A Nanobody Against Coenzyme PQQ Synthesis Protein D

The target is Coenzyme PQQ synthesis protein D from Eubacteriales, possibly one domain of it: MKIKEGFILRKIAGEDIVVPIGNNIADFNGVIRLNESAGFLWKTLQEEISKEDLISSLIKEYEIDETLATKDVEGFLSILEEHKAIEGI
The starting nanobody, numbered sequentially from its first residue: QVQLVESGGGLVQAGGSLRLSCAASGSTSIILSMGWYRQAPGKQRELVAVIPRIGLALYADSVEGRSTISSDNAKNTVYLQLSSLKPEDTAVYYCNAVAKVSPGSDEKVNYWGQGTQVTVSS

Predicted starting complex, target first:
């Protein structure tokens, strides 16, 4: 699974903000504000990765337990899927 | 089962602010994200804001810069702070939760509250 082409990440006023461009504007009429850990997941999803490997990456980066990392990743992916920002899911 | 109860709606003057609350109860451990949608008369229900547990918040363009979604995980409650309100923000605001069908399932289900009316007068 991987984030679709056509999203730009910019740092504005100390926040990471993601906006759609091109064909994604029709499907995604909003902005995403990301903290550091959500920004890590966003950047990791720029390349094809499995859910299991994404969870493992979050555990290694932030030293959190697997149950918490799983819930965080599933919540993150759920929002991306609902709003058509991710493919291969 | 998850139950969602909204509060905080009402009548407010244009330019004013309002804070909506949504408390979740029941099987809250299966909740992946919570958020707010709104529906004005004669329009489709539309996203306002959504927040998972991780530090992400998604906002619709129409409310970006004028809204903040936050959560109190200990109380299973999400809040929507609306500011600089406009007459076009008038709608019924619905709390939503996306949850797993069961622990370990990849299937998801939506739960909805009853809605709370927000009316912005000019």
């Amino acid at each position: 699974m991987k984030i679709k082409e056509g999203f730009i990440l910019r740092k504005i006023a100390g926040e990471d903000i993601v906006v759609p461009i091109g064909n994604n504007i029709a499907d995604f009429n909003g902005v995403i504000r990301l903290n550091e850990s959500a920004g890590f997941l966003w950047k990791t999803l720029q390349e094809e990765i499995s859910k299991e490997d994404l969870i493992s990456s979050l555990i290694k980066e932030y030293e959190i337990d697997e149950t918490l990392a799983t819930k965080d990743v599933e919540g993150f992916l759920s929002i991306l899927e609902e709003h058509k920002a991710i493919e291969g899911i | 089962q998850v139950q969602l109860v909204e509060s905080g709606g009402g009548l407010v003057q244009a330019g004013g602010s309002l804070r909506l609350s949504c408390a979740a109860s029941g099987s809250t451990s299966i909740i992946l994200s919570m958020g707010w949608y709104r529906q004005a008369p004669g329009k489709q229900r539309e996203l306002v804001a959504v927040i998972p547990r991780i530090g992400l918040a998604l906002y619709a363009d129409s409310v970006e810069g004028r809204s903040t979604i936050s959560s109190d995980n200990a109380k299973n409650t999400v809040y929507l702070q609306l500011s600089s309100l406009k007459p076009e923000d008038t709608a019924v605001y619905y709390c939503n939760a996306v949850a797993k069908v069961s622990p370990g399932s990849d299937e998801k289900v939506n739960y909805w509250g009853q809605g709370t009316q927000v009316t912005v007068s000019s």
Every structure here, and every statement that one sequence binds better or worse than another, is computed, not measured.

The first mutant carries Ile51Tyr, in CDR2. In the parent sequence, here the starting nanobody, Ile51 makes only marginal contact with the target's Ile79. The mutant is predicted to bind better, and Tyr51 is carried forward. The new side chain touches Ile79 as lightly as the old one did; the one other change is that the binder's Ile54 now also packs against the target's Leu58. These contacts are too slight to explain the gain.

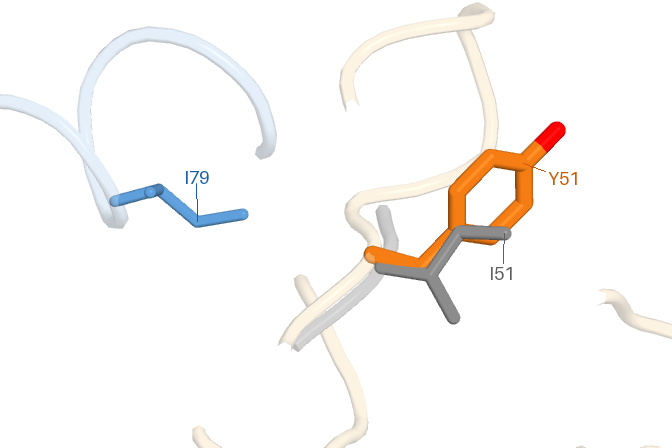
Close-up of Ile51Tyr beside the target's Ile79, with the old side chain in gray, the new one in orange and the target's residues in blue. Only one of the repeated predictions is pictured each time, with dashes for its possible hydrogen bonds; the discussion ignores those that don't recur across predictions.

The next edit is Leu58Trp, late in CDR2. The binder's Leu58 packs on the target's Phe28, Ile32 and His83. In silico the mutant underperforms the parent sequence by a wide margin, and Leu58 stays. The model settles on no reliable placement for Trp58, so its contacts cannot be read. Tryptophan is much larger than leucine, and a likely reason is that this site lacks room for it.

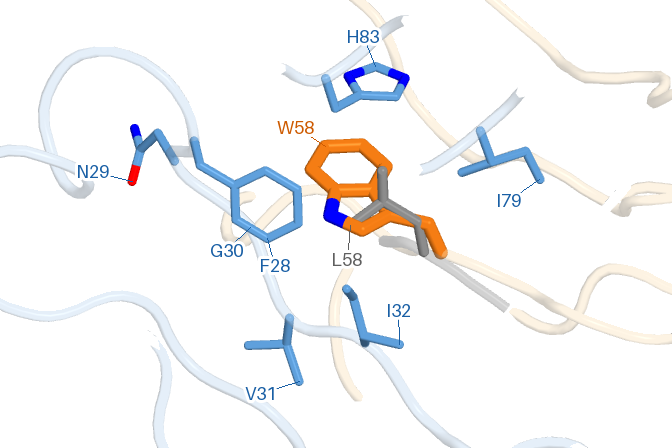
Leu58Trp laid onto the parent's pose, near the target's Phe28, Ile32, Ile79 and His83.

Two edits come together in Thr28Glu + Arg53Asp. Thr28, in CDR1, brushes the target's Lys71. Arg53, in CDR2, forms a salt bridge with Asp72 and also lies along Lys71, despite the like charge. The double mutant is predicted to bind far worse, and neither edit is kept. Its pose is not trustworthy enough to give contacts. Aspartate at 53 cannot form a salt bridge with Asp72, since both are acidic, which probably hurts; the share due to Glu28 is unknown.

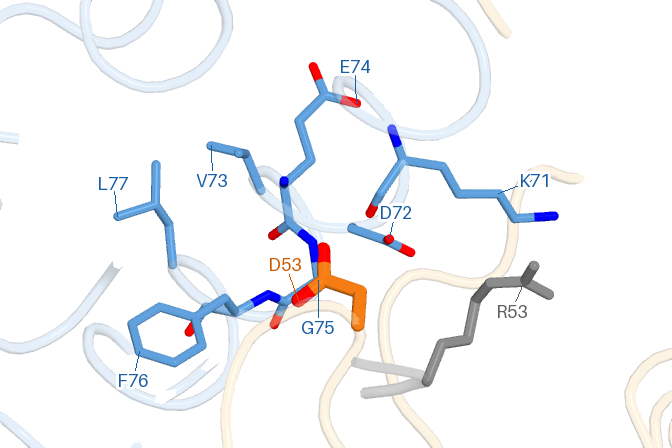
Arg53Asp laid onto the parent's pose, near the target's Lys71, Asp72 and Glu74.

Val50Leu changes a CDR2 residue that packs on the target's Ile79. Leucine is just as greasy and only slightly larger. The mutant nevertheless comes out far behind in the prediction, and Val50 remains. With no dependable pose, there are no new contacts to compare. Perhaps the extra bulk is poorly tolerated here.

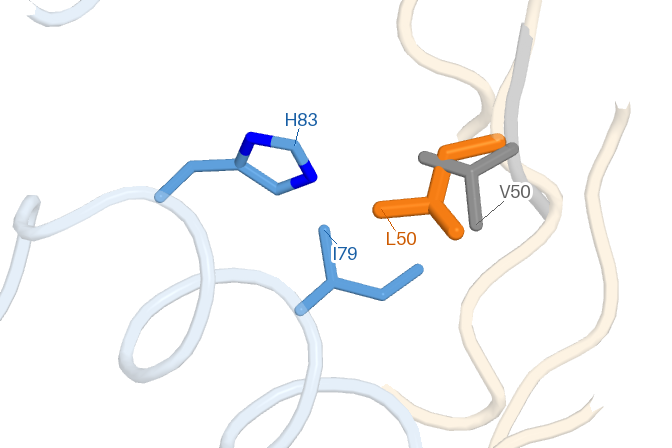
Val50Leu laid onto the parent's pose, near the target's Ile79 and His83.

At position 56, also in CDR2, the edit is Leu56Ala. Leu56 packs on four target residues: Ile32, Leu34, Phe76 and Ile79. The alanine mutant is predicted to bind far worse than the parent sequence, which stands unchanged. The model gives it no settled binding mode. Alanine is hydrophobic but small, so it probably leaves much of this greasy surface uncovered.

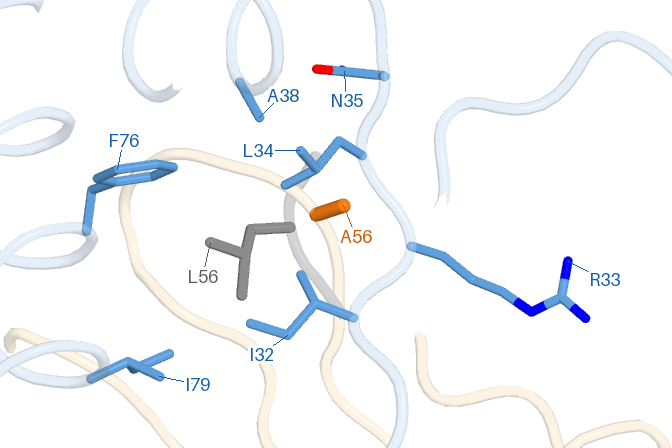
Leu56Ala laid onto the parent's pose, near the target's Ile32, Leu34, Phe76 and Ile79.

Leu58Gly + Asp106Glu pairs a drastic edit with a mild one. Leu58 covers the target's Phe28, Ile32 and His83, while Asp106, in CDR3, only grazes Lys51; glutamate keeps its negative charge. In silico the pair underperforms heavily, and both edits are dropped. No contacts can be assigned with confidence. Glycine has no side chain to cover the hydrophobic patch, a plausible cause, though the pair does not isolate it.

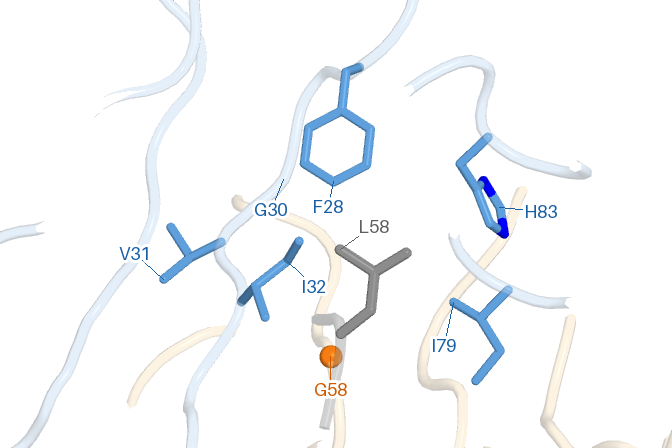
Leu58Gly laid onto the parent's pose, near the target's Phe28, Ile32, Ile79 and His83.

Val50Thr + Gly55Val touches two CDR2 positions. Val50 packs on the target's Ile79, and Gly55 hydrogen-bonds, backbone to backbone, with Asn35. The prediction puts this mutant far behind the parent sequence, so both original residues stay. Again the model offers no firm pose. Threonine puts a polar group against Ile79, and valine adds bulk where glycine had none; either could be harmful, and the two effects cannot be separated.

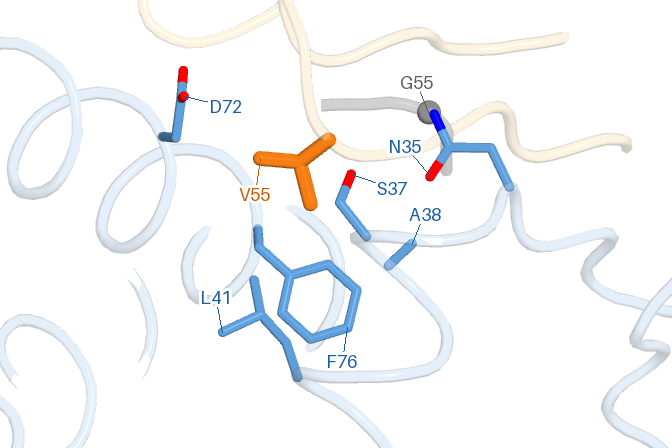
Close-up of Gly55Val near the target's Asn35, Ser37, Leu41, Asp72 and Phe76.

Leu56Thr returns to the residue that packs on the target's Ile32, Leu34, Phe76 and Ile79. Threonine is larger than alanine but carries a hydroxyl. This mutant too is predicted to bind far worse, and Leu56 is retained. Its pose is too uncertain to yield contacts. A shorter, more polar side chain is probably a poor match for so hydrophobic a surface.

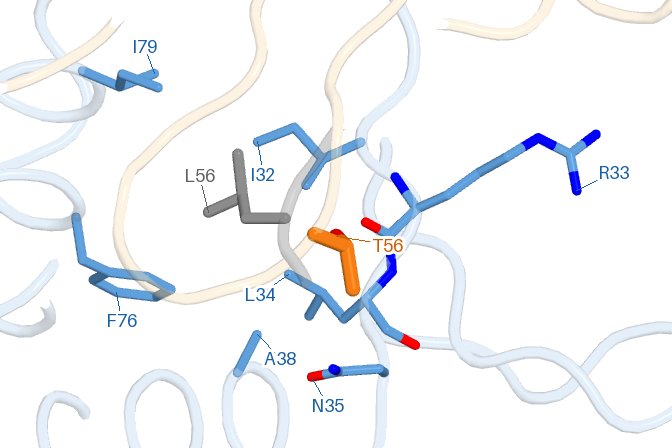
Leu56Thr laid onto the parent's pose, near the target's Ile32, Leu34, Phe76 and Ile79.

Leu58Val is a gentler edit at the position facing the target's Phe28, Ile32 and His83: the side chain stays hydrophobic and becomes slightly smaller. Even so, the mutant comes out far behind in the prediction, and Leu58 is kept. No reliable contacts emerge for Val58. The likeliest reading is that valine is too short to fill the space leucine fills.

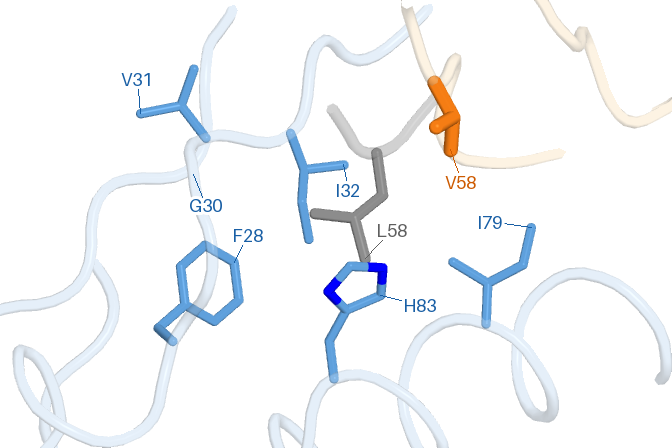
Close-up of Leu58Val near the target's Phe28, Ile32, Ile79 and His83.

Pro52Ala + Gly55Asn again edits CDR2 twice. Pro52 packs on the target's Gly75 and Ile79; Gly55 keeps its backbone-to-backbone hydrogen bond with Asn35. The double mutant outperforms the parent sequence in silico by a wide margin, and both edits are carried forward. Ala52 still packs on Gly75 and Ile79. Asn55 keeps the hydrogen bond and adds side-chain packing on Asn35. That small addition hardly accounts for so large a gain, and the pair does not show which edit matters.

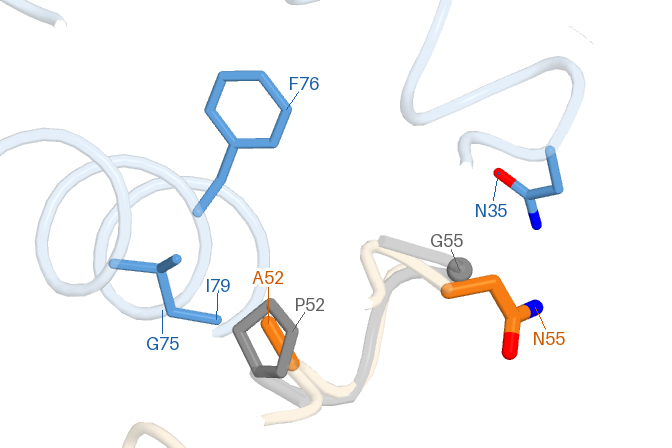
Close-up of Pro52Ala and Gly55Asn near the target's Asn35, Gly75, Phe76 and Ile79.

Thr28Ser + Ile54Leu trims a CDR1 residue that brushes the target's Lys71 and reshapes one at the tip of CDR2. Ile54 packs on the target's Ser37, Ala38, Leu41, Leu58, Asp72 and Phe76, and its backbone hydrogen-bonds to Asn35. The mutant is predicted to bind worse, and the parent sequence stands. Ser28 has no steady contact. Leu54 keeps its backbone hydrogen bond but packs only on Leu41 and Asp72. Nearby, Asn55 loses its hydrogen bond with the target's Asn35, the backbone of Ser29 loses one to Lys71, and Leu56 no longer packs on Ile32. New packing by Leu47 on Phe28 and by Arg53 on Asp72 does not make up for this. Leucine is the same size as isoleucine but branches differently, so its shape may suit the pocket less well, though Thr28Ser may contribute.

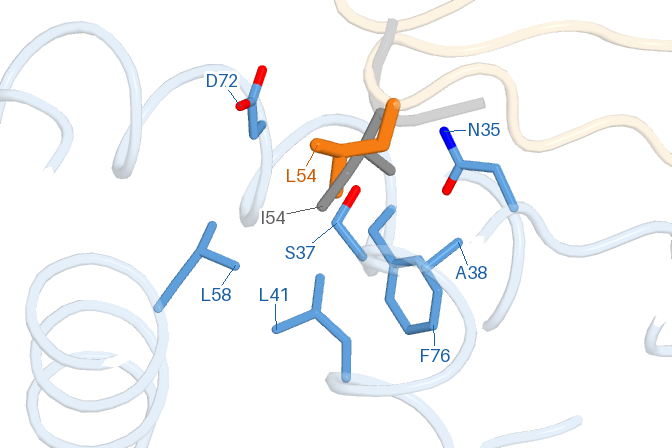
Close-up of Ile54Leu near the target's Asn35, Ser37, Ala38, Leu41, Leu58, Asp72 and Phe76.

Arg53Tyr + Tyr59Trp places a new aromatic residue at each of two CDR2 positions. Arg53 packs on the target's Lys71 and forms a salt bridge with Asp72. Tyr59 packs on Arg33 and shares a backbone-to-backbone hydrogen bond with Val31. In silico the mutant falls far short of the parent sequence, and neither edit is kept. The binder shifts on the target. Tyr53 still packs on Lys71 but has no salt bridge; Trp59 still packs on Arg33 but loses the hydrogen bond with Val31. Ile54 gives up Ser37, Ala38 and its backbone hydrogen bond to Asn35, gaining only Leu68, while Leu56 now touches Asp72 and the backbone of Asn55 hydrogen-bonds to Asn35. Neutral tyrosine cannot replace arginine's charge opposite Asp72, a probable part of the loss, though the edits are not separated.

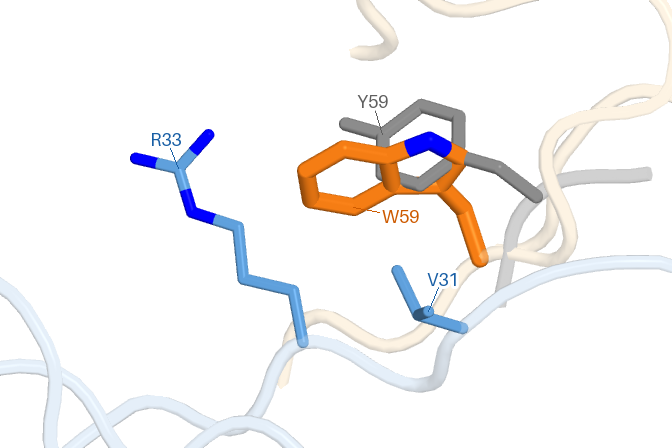
Close-up of Tyr59Trp near the target's Val31 and Arg33.

Ala52Tyr replaces a small CDR2 residue that packs on the target's Gly75 and Ile79 with a large aromatic one. The prediction places the mutant far behind, and Ala52 stays. No credible pose is found, so the fate of Tyr52 is unknown. Its size is the likely problem in a spot where alanine already sits against the target.

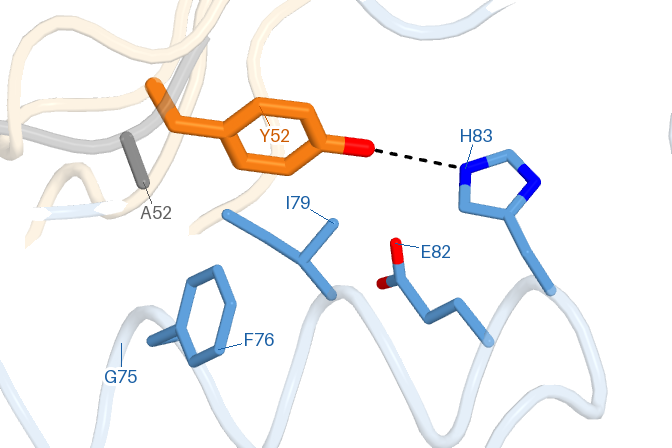
Close-up of Ala52Tyr near the target's Gly75, Phe76, Ile79, Glu82 and His83.

Leu56Met exchanges one hydrophobic side chain for another that is long and unbranched. Leu56 packs on the target's Ile32, Leu34, Phe76 and Ile79. The mutant comes out ahead in the prediction, and Met56 joins the parent sequence. It keeps all four contacts and adds Leu80. Meanwhile the backbone of Ser29 loses its hydrogen bond to Lys71, and Arg53 no longer packs on that lysine. The wider hydrophobic contact probably outweighs these losses.

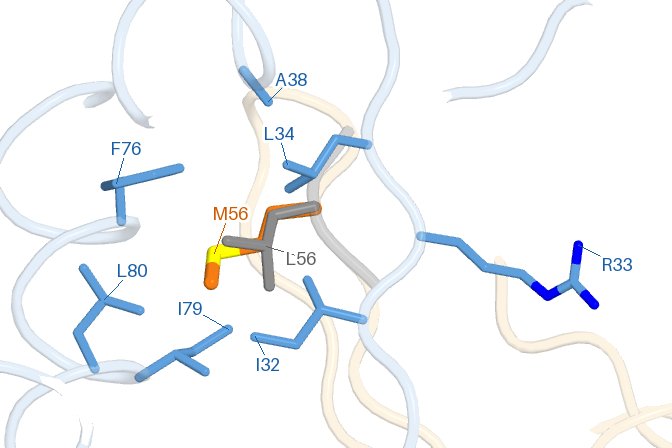
Close-up of Leu56Met near the target's Ile32, Leu34, Phe76, Ile79 and Leu80.

In CDR1, the edit is Leu32Thr. Leu32 packs on the target's Glu74 and Ser78. The threonine mutant is predicted to bind worse than the parent sequence, so Leu32 is kept. Thr32 still packs on Glu74 and now hydrogen-bonds to Ser78, and Arg53 again packs on Lys71. But Lys108, in CDR3, loses both its packing on Ser78 and its salt bridge with Glu81. The lost charge pair may cost more than the new hydrogen bond brings.

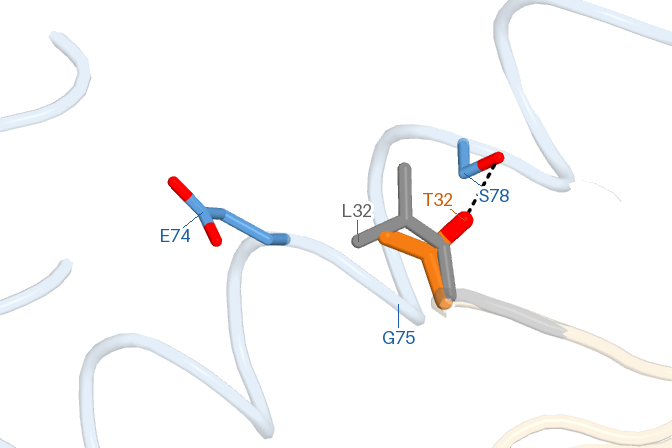
Close-up of Leu32Thr near the target's Glu74, Gly75 and Ser78.

Ile54Gly removes a whole side chain at the CDR2 tip. Ile54 packs on the target's Ser37, Ala38, Leu41, Asp72 and Phe76, and its backbone hydrogen-bonds to Asn35. The mutant is predicted to bind far worse, and Ile54 stays. Gly54 only skims Asp72, the hydrogen bond to Asn35 is gone, and Asp61 loses its backbone-to-backbone hydrogen bond with Asn29. The loss of so much hydrophobic contact is the likely main cause.

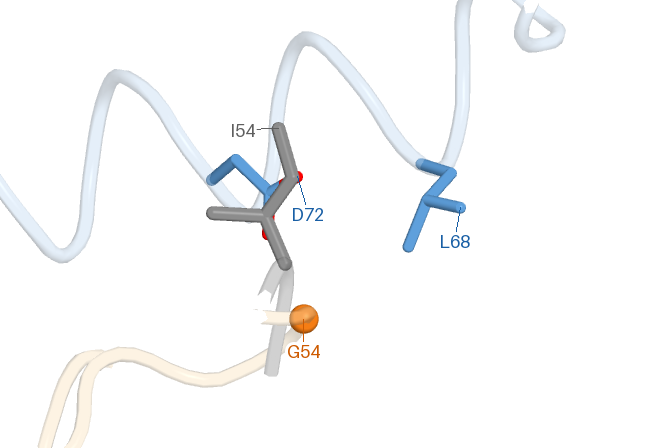
Ile54Gly, with the old binder laid onto the new pose, near the target's Leu68 and Asp72.

Asn55Gly restores the starting residue at position 55, now alongside Tyr51, Ala52 and Met56. Asn55 packs on the target's Asn35 and shares a backbone-to-backbone hydrogen bond with it. The mutant outperforms the parent sequence in silico, and Gly55 is carried forward. The hydrogen bond survives without the side-chain packing. Arg53 packs on Lys71 once more, despite the like charge, and Ile54 regains Leu58. The asparagine side chain seems dispensable, perhaps because the smaller glycine lets its neighbors sit closer.

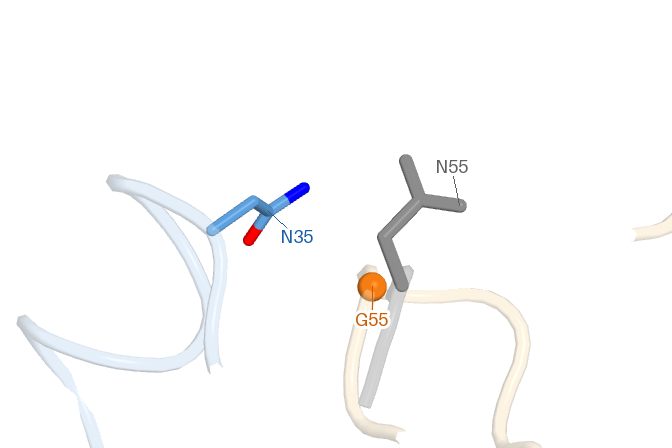
Close-up of Asn55Gly near the target's Asn35.

This is the best sequence overall. It differs from the starting nanobody by Ile51Tyr, Pro52Ala and Leu56Met, and is predicted to bind far better: QVQLVESGGGLVQAGGSLRLSCAASGSTSIILSMGWYRQAPGKQRELVAVYARIGMALYADSVEGRSTISSDNAKNTVYLQLSSLKPEDTAVYYCNAVAKVSPGSDEKVNYWGQGTQVTVSS

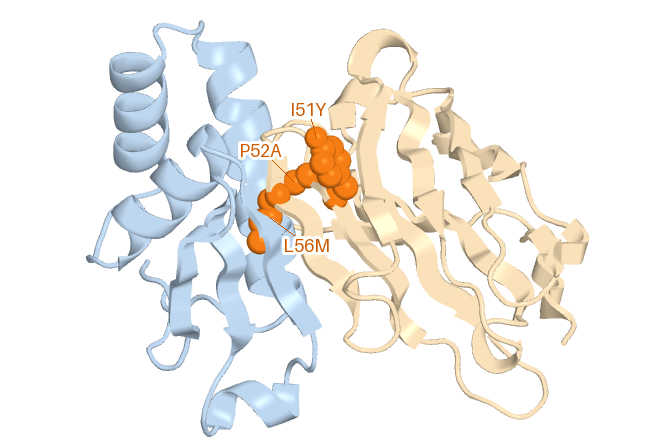
The whole final complex, with the target in pale blue, the binder in pale orange and the side chains that differ from the start as orange spheres.

What this target wants, as far as the predictions show, is a closely fitted hydrophobic CDR2 framed by charge pairs. Position 58 favors leucine: tryptophan and valine both fall far behind, as does glycine in a pair. Position 56 needs a long hydrophobic side chain, with methionine ahead of leucine and both alanine and threonine far behind. Position 54 favors isoleucine; glycine is much worse, and leucine is worse in a pair. Valine suits position 50, where leucine fails alone and threonine fails in a pair.

Small residues are favored at two positions. Alanine at 52 is far ahead of tyrosine, and its advantage over proline is likely but was never tested alone. Glycine at 55 beats asparagine, while valine there was tried only in a losing pair. At 51, tyrosine is favored over isoleucine for reasons the contacts do not reveal.

Arginine at 53 faces the target's Asp72, and both replacements without a positive charge lost, though each came with a second edit. Lys100 and Lys108 pair with the target's Glu74 and Glu81, and Glu64 with its Arg33; these were never edited, but keeping them is sensible. Leucine is preferred to threonine at 32. The backbone hydrogen bonds from positions 55, 57, 59 and 61 to the target's Asn35, Arg33, Val31 and Asn29 also deserve protection. The predictions advise against oversized side chains at 52 and 58, shortened or polar ones at 56, and an acidic residue opposite Asp72.